The target was a DUF1893 domain-containing protein from Tissierellia, or possibly one domain of it.

Target sequence: MMDIELAKRYLEEKRLAIAVVKDGKLIFRSQDRGIKPMYILASQMKEQIKGSSVADRVIGKAAAMLSIYLEVKEVYGKLMSNKAVEILLENNIPYSYDDLSPYIENRDRTDICPVEKIALKAQTPEEFLAHLKEFLGY

Starting minibinder sequence: NPDTSKLKNKPTAADRKEQVATYREFEDKATPKQQKIVQEVFVIYAGALTNTGKEGRALAKKGYTVEELLEKFVEELKRRLQ

Computed backbone of the complex, before any changes:
Amino acid sequence: MMDIELAKRYLEEKRLAIAVVKDGKLIFRSQDRGIKPMYILASQMKEQIKGSSVADRVIGKAAAMLSIYLEVKEVYGKLMSNKAVEILLENNIPYSYDDLSPYIENRDRTDICPVEKIALKAQTPEEFLAHLKEFLGY
Amino acid sequence: NPDTSKLKNKPTAADRKEQVATYREFEDKATPKQQKIVQEVFVIYAGALTNTGKEGRALAKKGYTVEELLEKFVEELKRRLQ
Repeated sequence: MMDIELAKRYLEEKRLAIAVVKDGKLIFRSQDRGIKPMYILASQMKEQIKGSSVADRVIGKAAAMLSIYLEVKEVYGKLMSNKAVEILLENNIPYSYDDLSPYIENRDRTDICPVEKIALKAQTPEEFLAHLKEFLGY
Repeated sequence: NPDTSKLKNKPTAADRKEQVATYREFEDKATPKQQKIVQEVFVIYAGALTNTGKEGRALAKKGYTVEELLEKFVEELKRRLQ
């Protein structure tokens, strides 16, 4: 079974928000929705995550930029934004999804998610990570 | 591993960057209403390069070269925006 298919299976069967598989092993999981799990990976586990396969319930531009920074092998989003497709394509990261949306919205669906607004303004994954750290209060 | 494109030749990193650059040029000039059209066409043609998505995979099966596909991407954008 390919690592990405295993990651997708963990995502559904364990009811996770994110599942990361490398070399046939689940190396990270979380039920925490939002960008914080990927921030933890980017800030603390970059070398461990390199070459892994990521399945996430929601991949917007923010998660895509962190996936690029982490040098992941492949990504799956149950929901993916058009902006995530744009930068994953540009950076040659294989991607798949169940559903597409122009943008990732906030919980109330009244505006673009605040983290996504930050990602839209950032020019590089490193710039985004610095802004995200500040936004999260780290 | 990746199910490669059904195109007559293999897309390169430069080809992917060209498609993204073209998309950005059209999106930058587009009105808010037109941006939805530009994004829809972009995702389909990106899928043709990467053999991703139902419409993208269907387009990839038509047997274009990458160069032909990128030309058709521009033609479809122009057609849909006029």

All structures and effects on binding here came from a prediction model, so they are plausible estimates and not measurements.

## Mutant 1

The edit Tyr23→Gln was made in helix 1 of the starting binder, which served as the reference, meaning the best design so far. Tyr23 lay against the target's Glu86. The edit was predicted to destabilize the complex severely. The mutant could not be placed on the target with confidence, so no new contacts could be read. Glutamine is smaller and more flexible than tyrosine, and it probably could not replace the broad ring resting on the glutamate side chain.

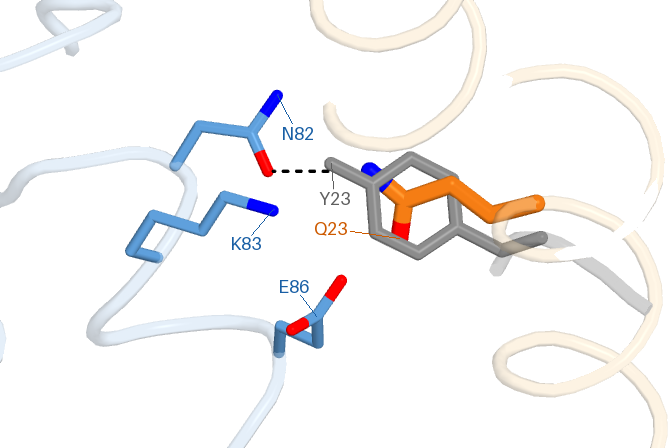
Tyr23→Gln near the target's Asn82, Lys83 and Glu86, with the old side chain in gray, the new one in orange and target residues in blue. Dashes in these pictures mark polar contacts in a single prediction; the discussion ignores those that don't recur across predictions.

## Mutant 2

Phe26→Trp/Asp28→Lys changed two helix 1 residues of the binder, neither in steady contact with the target. This mutant was expected to be a much weaker binder than the reference. Its binding mode was uncertain, and the contacts offered no explanation. The larger ring or the reversed charge might have disturbed the binder's own structure, but the two effects could not be separated here.

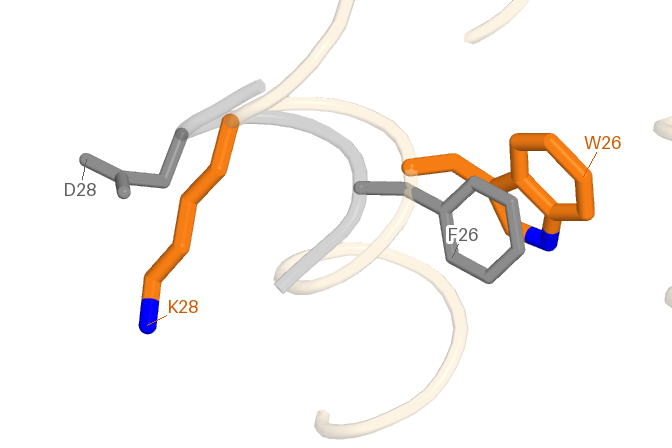
Phe26→Trp/Asp28→Lys, with no target residue close enough to be drawn.

## Mutant 3

Thr52, in the binder loop after helix 2, rested on the target's Tyr95. Thr52→Arg was predicted to destabilize the complex, and the reference was kept. The arginine still touched Tyr95, hydrogen-bonded to its backbone and reached the target's Ser96 as well. These added contacts did not account for the loss. Possibly the compact threonine supported the loop better, or holding a long, flexible side chain against the target's strand cost more than it returned.

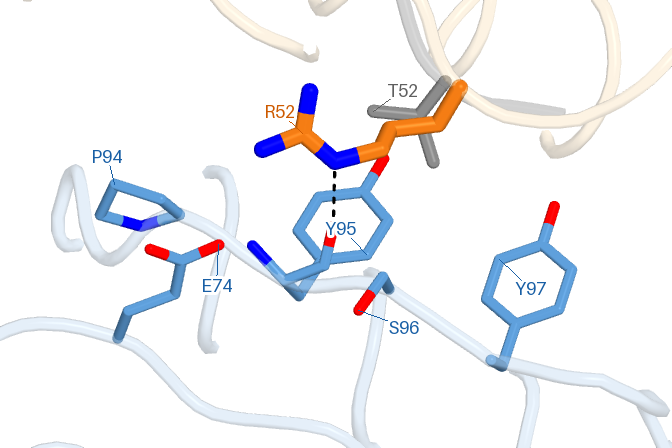
Thr52→Arg beside the target's Glu74, Pro94, Tyr95, Ser96 and Tyr97.

## Mutant 4

Arg24→Pro replaced a helix 1 residue that formed salt bridges with the target's Glu86 and Glu90. A far weaker binder was expected from this edit. No reliable arrangement of the two chains emerged. The two glutamates lie about a turn apart on a target helix, making an acidic patch well suited to arginine. Proline removed the positive charge and also lacks the backbone NH needed for helical hydrogen bonding, so it may have harmed both the interface and helix 1.

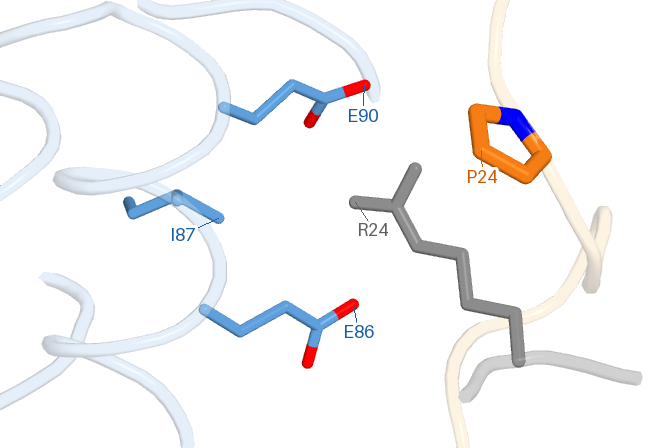
Arg24→Pro overlaid on the reference pose, with the target's Glu86, Ile87 and Glu90.

## Mutant 5

Next came Glu27→Trp, further along helix 1. The binder's Glu27 made a salt bridge with the target's Lys83, while also sitting near the like-charged Glu86. The prediction was a strongly destabilized complex, with no dependable docking. Any relief of the repulsion from Glu86 was apparently outweighed by losing the partner for Lys83, or by forcing a bulky ring into a charged part of the interface.

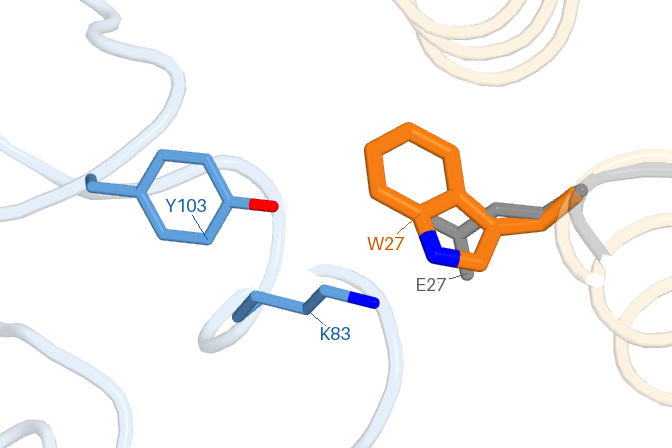
Glu27→Trp overlaid on the reference pose, with the target's Lys83 and Tyr103.

## Mutant 6

Tyr23→Arg returned to the binder tyrosine that leaned on the target's Glu86. The mutant was expected to be a far weaker binder, and its position on the target was unresolved. Arginine could in principle have paired with the glutamate, but the binder's Arg24 already did so. Together with the glutamine result, this suggested that the flat aromatic shape mattered more at position 23 than polarity or a complementary charge.

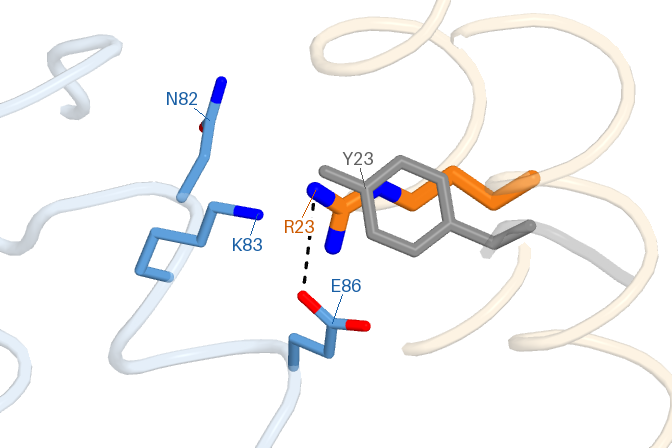
Tyr23→Arg near the target's Asn82, Lys83 and Glu86.

## Mutant 7

Asp3→Lys reversed a charge in the loop at the binder's N-terminus, where the aspartate had no lasting contact with the target. It was predicted to stabilize the complex, and this mutant became the reference. Lys3 made no steady target contact either, so the interface did not explain the gain. A more positive binder might suit the acidic patch on the target at long range, though that was only a guess.

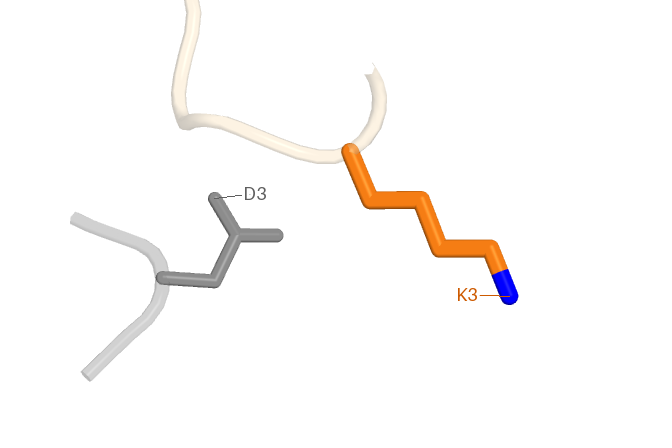
Asp3→Lys, with the old binder overlaid on the new pose and no target residue near enough to be drawn.

## Mutant 8

Ala46, in the binder's helix 2, only grazed the target's Val85, Leu89 and Tyr95. Ala46→Tyr was predicted to leave the complex much less stable than the reference. The tyrosine packed against the target's Val85 and Leu100 and hydrogen-bonded to Tyr95, but the binder shifted. Its Lys17 now met the target's Leu89 and Asn92, and its Val20 moved from Glu90 to Glu86. The binder's Tyr23 and Phe42 both lost their hold on Glu86. The space over this hydrophobic patch was probably too shallow for a large ring, so the new contacts came at the expense of the overall fit.

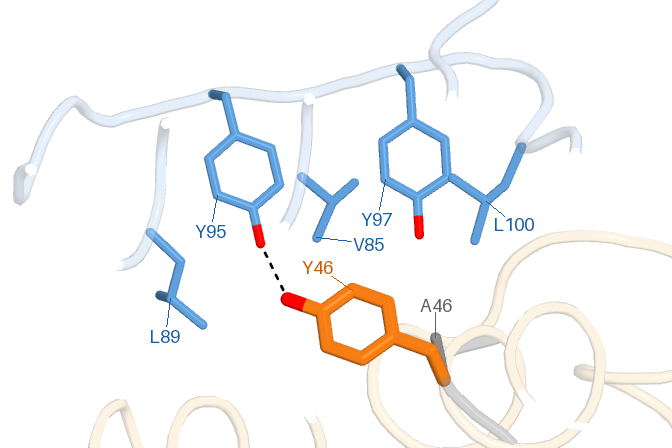
Ala46→Tyr, with the old binder overlaid on the new pose, among the target's Val85, Leu89, Tyr95, Tyr97 and Leu100.

## Mutant 9

Tyr23→Arg was tried again, now on the reference carrying Lys3, where the tyrosine still covered the target's Glu86. Once more the edit was predicted to destabilize the complex greatly, and no trustworthy pose was found. The same result in both backgrounds strengthened the inference that this site needed the ring.

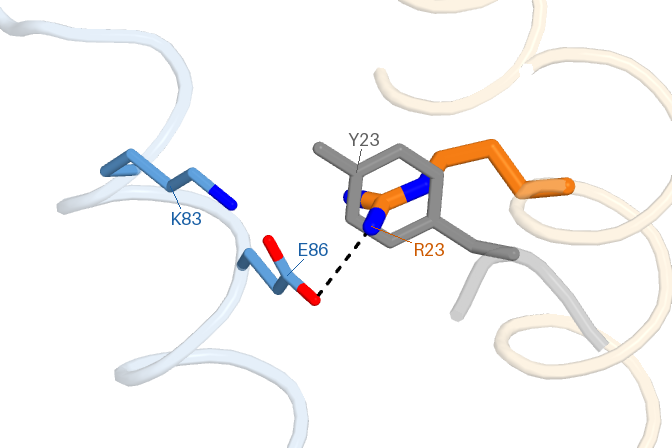
Tyr23→Arg beside the target's Lys83 and Glu86.

## Mutant 10

The binder's Val20, in helix 1, nestled against the target's Leu89 and Glu90. Val20→Glu gave what was expected to be a much weaker binder, with no well-defined placement on the target. The edit removed a nonpolar partner for Leu89 and would have put a negative charge close to Glu90 and Glu86. Both the lost packing and the repulsion likely contributed.

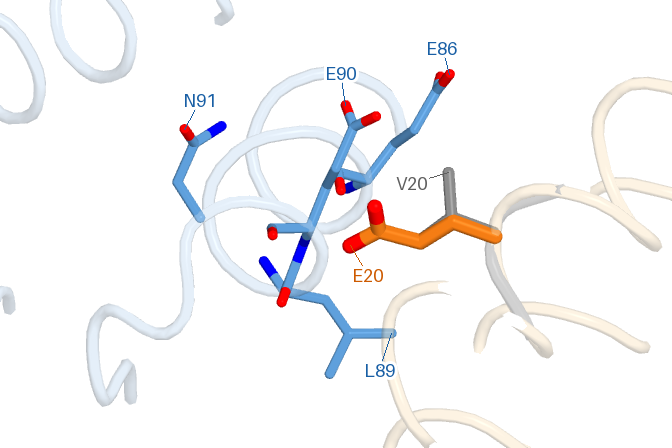
Val20→Glu overlaid on the reference pose, with the target's Glu86, Leu89, Glu90 and Asn91.

## Mutant 11

Gln39→Val/Val43→Leu altered neighboring turns of the binder's helix 2. Gln39 hydrogen-bonded to the target's Asn82, and Val43 lay against Asn82 and Leu100. Together the edits were predicted to destabilize the complex heavily, and the docking became uncertain. Valine cannot make glutamine's side-chain hydrogen bond, and the longer leucine may have crowded a snug site. Neither edit was tried alone, so the loss could not be assigned to one of them.

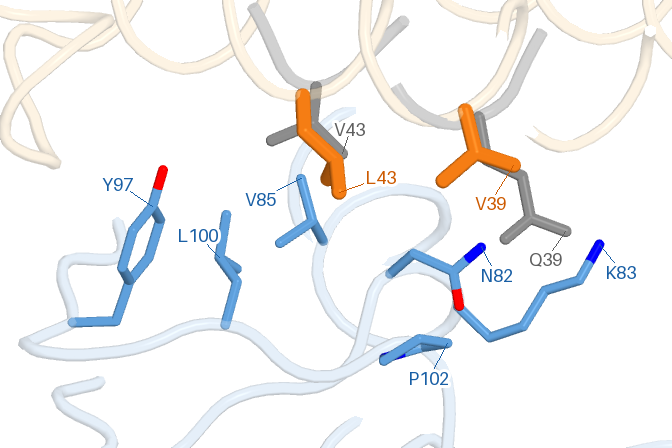
Gln39→Val/Val43→Leu with the target's Asn82, Lys83, Val85, Tyr97, Leu100 and Pro102.

## Mutant 12

Val20→Asn/Glu27→Tyr changed the binder valine that touched the target's Leu89 and Glu90, along with the glutamate paired with its Lys83. The expectation was a far weaker binder than the reference. No convincing pose remained. Either edit could have been responsible, since each resembled an earlier single edit: a polar residue facing Leu89, and an uncharged aromatic in place of the salt bridge.

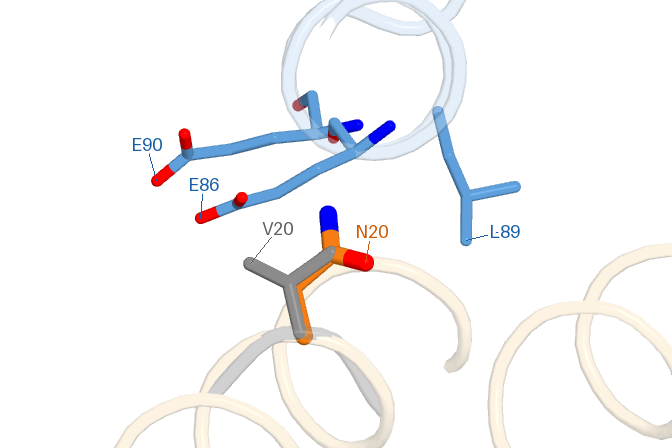
Val20→Asn overlaid on the reference pose, with the target's Glu86, Leu89 and Glu90.

## Mutant 13

Phe42→His was made in the binder's helix 2, where the phenylalanine spread over the target's Val85, Glu86 and Leu89. A large destabilization of the complex was predicted, and the mutant had no clear binding mode. Histidine kept a ring, but a smaller and more polar one. It was probably a poor cover for the nonpolar surface of Val85 and Leu89, suggesting that hydrophobicity mattered here as well as shape.

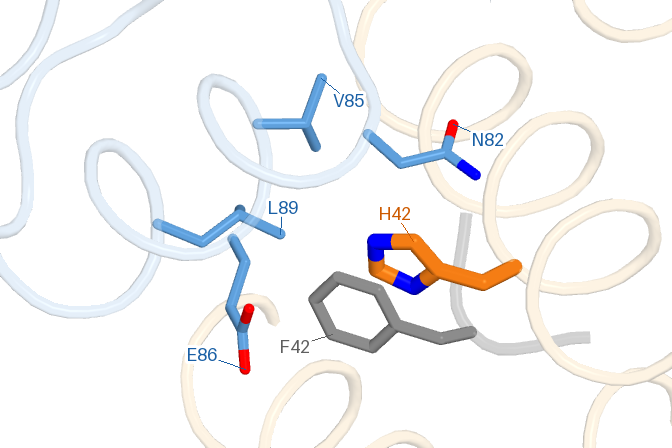
Phe42→His against the target's Asn82, Val85, Glu86 and Leu89.

## Mutant 14

Gln19→Ser shortened a helix 1 side chain of the binder that just brushed the target's Leu89. The predicted stability of the complex was essentially unchanged, and the reference stayed as it was. Serine made similarly faint contact with Leu89. Position 19 appeared to lie at the rim of the interface, where the glutamine contributed little.

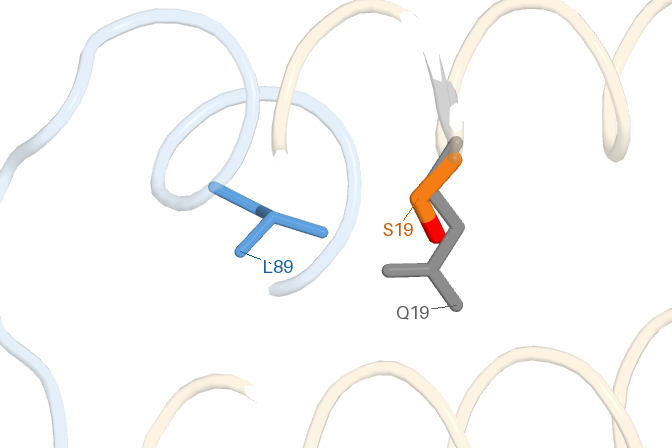
Gln19→Ser near the target's Leu89.

## Mutant 15

Gln39→Phe/Val74→Lys combined an edit in helix 2, at the binder's hydrogen bond to the target's Asn82, with one in helix 4, which had no steady target contact at that position. This mutant was expected to be a much weaker binder. Phe39 packed on the target's Asn82 and Leu100 without the hydrogen bond, and Lys74 stayed off the target. The binder's Val43 lost touch with Asn82 and its Thr50 came away from Tyr95, while its Arg16 gained a hydrogen bond to the Leu89 backbone and its Val20 reached Glu86. The ring may have pried helix 2 loose, although a lysine at position 74 could also have upset the binder's own packing.

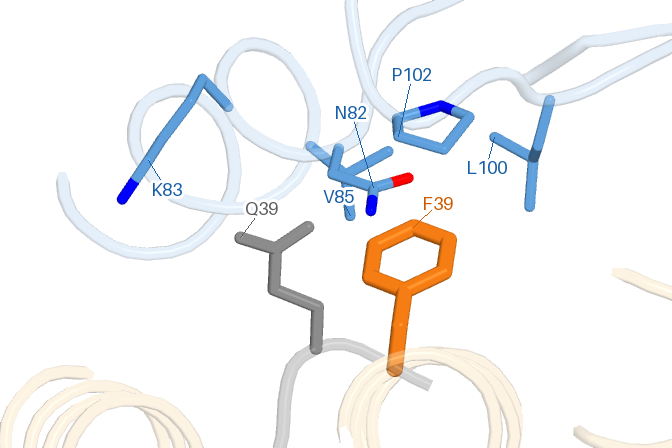
Gln39→Phe with the target's Asn82, Lys83, Val85, Leu100 and Pro102.

## Mutant 16

Gln19→Met/Phe26→Trp revisited two positions in the binder's helix 1. Gln19 skimmed the target's Leu89, and Phe26 had no regular target contact. The pair was predicted to stabilize the complex and was carried forward in the new reference. Met19 remained only lightly in touch with Leu89 and Trp26 made no steady contact, leaving the gain unexplained by the interface. Methionine might have suited the edge of the leucine, or tryptophan might have firmed up the binder's fold, but neither was isolated. Since Trp26 was tolerated here, Asp28→Lys became the likelier cause of the loss in mutant 2, though the backgrounds differed.

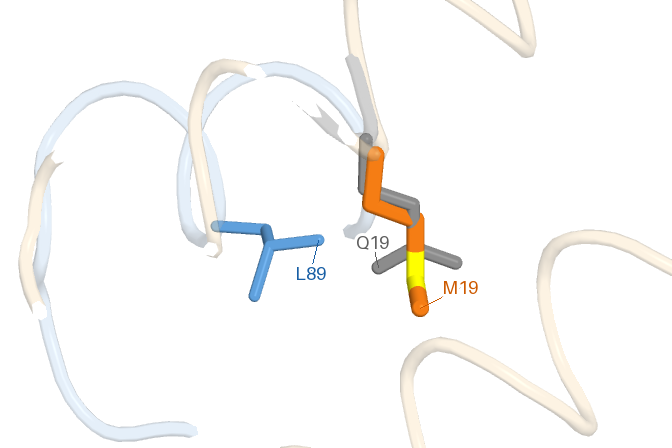
Gln19→Met near the target's Leu89.

## Mutant 17

Arg16→Lys kept a positive charge early in the binder's helix 1. In the reference, Arg16 rested on the target's Leu89 but no longer showed the hydrogen bond to Asn92 seen in the starting design. The mutant was expected to be a stronger binder and replaced the reference. Lys16 kept the packing on Leu89 and hydrogen-bonded to Asn92. The binder's Ala13 also settled against Asn92, and its Lys17 formed a hydrogen bond to the backbone of the target's Glu90. The slimmer lysine probably let this end of helix 1 sit closer to the end of the target helix.

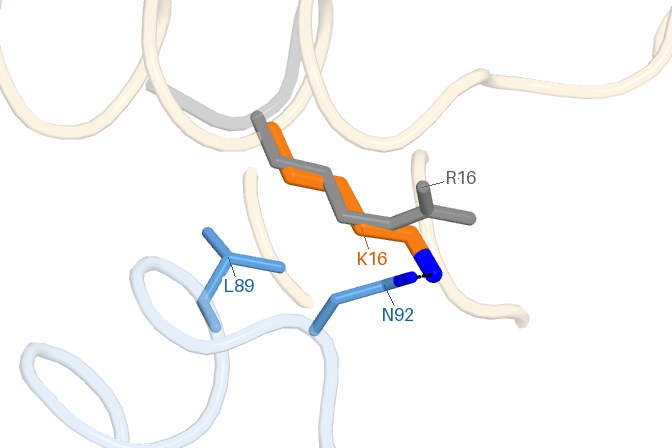
Arg16→Lys with the target's Leu89 and Asn92.

## The resulting design

Mutant 17 was the best design overall, carrying Asp3→Lys/Arg16→Lys/Gln19→Met/Phe26→Trp. It was expected to be a much stronger binder than the starting design, and its interface was modelled with confidence.

Final sequence: NPKTSKLKNKPTAADKKEMVATYREWEDKATPKQQKIVQEVFVIYAGALTNTGKEGRALAKKGYTVEELLEKFVEELKRRLQ

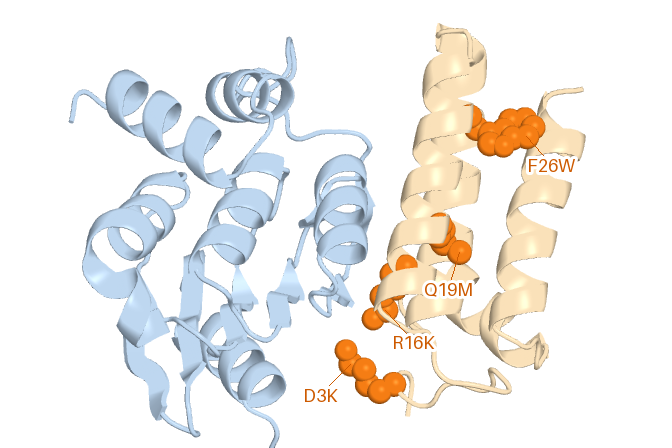
The whole final complex, with the target in pale blue, the binder in pale orange and the side chains that differ from the start as orange spheres.

## What the target wants

The predictions favored a binder whose first two helices gripped the target helix running from Asn82 to Glu90. Its nonpolar face, Val85 and Leu89, was best served by the binder's hydrophobic Phe42 and Val20, with a small residue such as alanine at position 46. The target's charged residues called for an aromatic Tyr23 over Glu86, a positive Arg24 bridging Glu86 and Glu90, and a negative Glu27 opposite Lys83.

At one edge, lysine was preferred to arginine at binder position 16, facing the target's Leu89 and Asn92 and accompanied by Ala13 and Lys17. Along helix 2 and the following loop, the favored design kept Gln39 hydrogen-bonded to the target's Asn82, Val43 against Asn82 and Leu100, and Thr50 and Thr52 on Tyr95. Support for Gln39 and Val43 came only from paired edits, and Thr50 was never varied.

The predictions argued against polar replacements at binder positions 20, 23 and 42, proline at 24, aromatics at 27, and large side chains at 46 or 52, even when these added contacts. They left the most room for change at the rim and away from the interface, as at positions 3, 19 and 26, although edits off the interface were not necessarily harmless.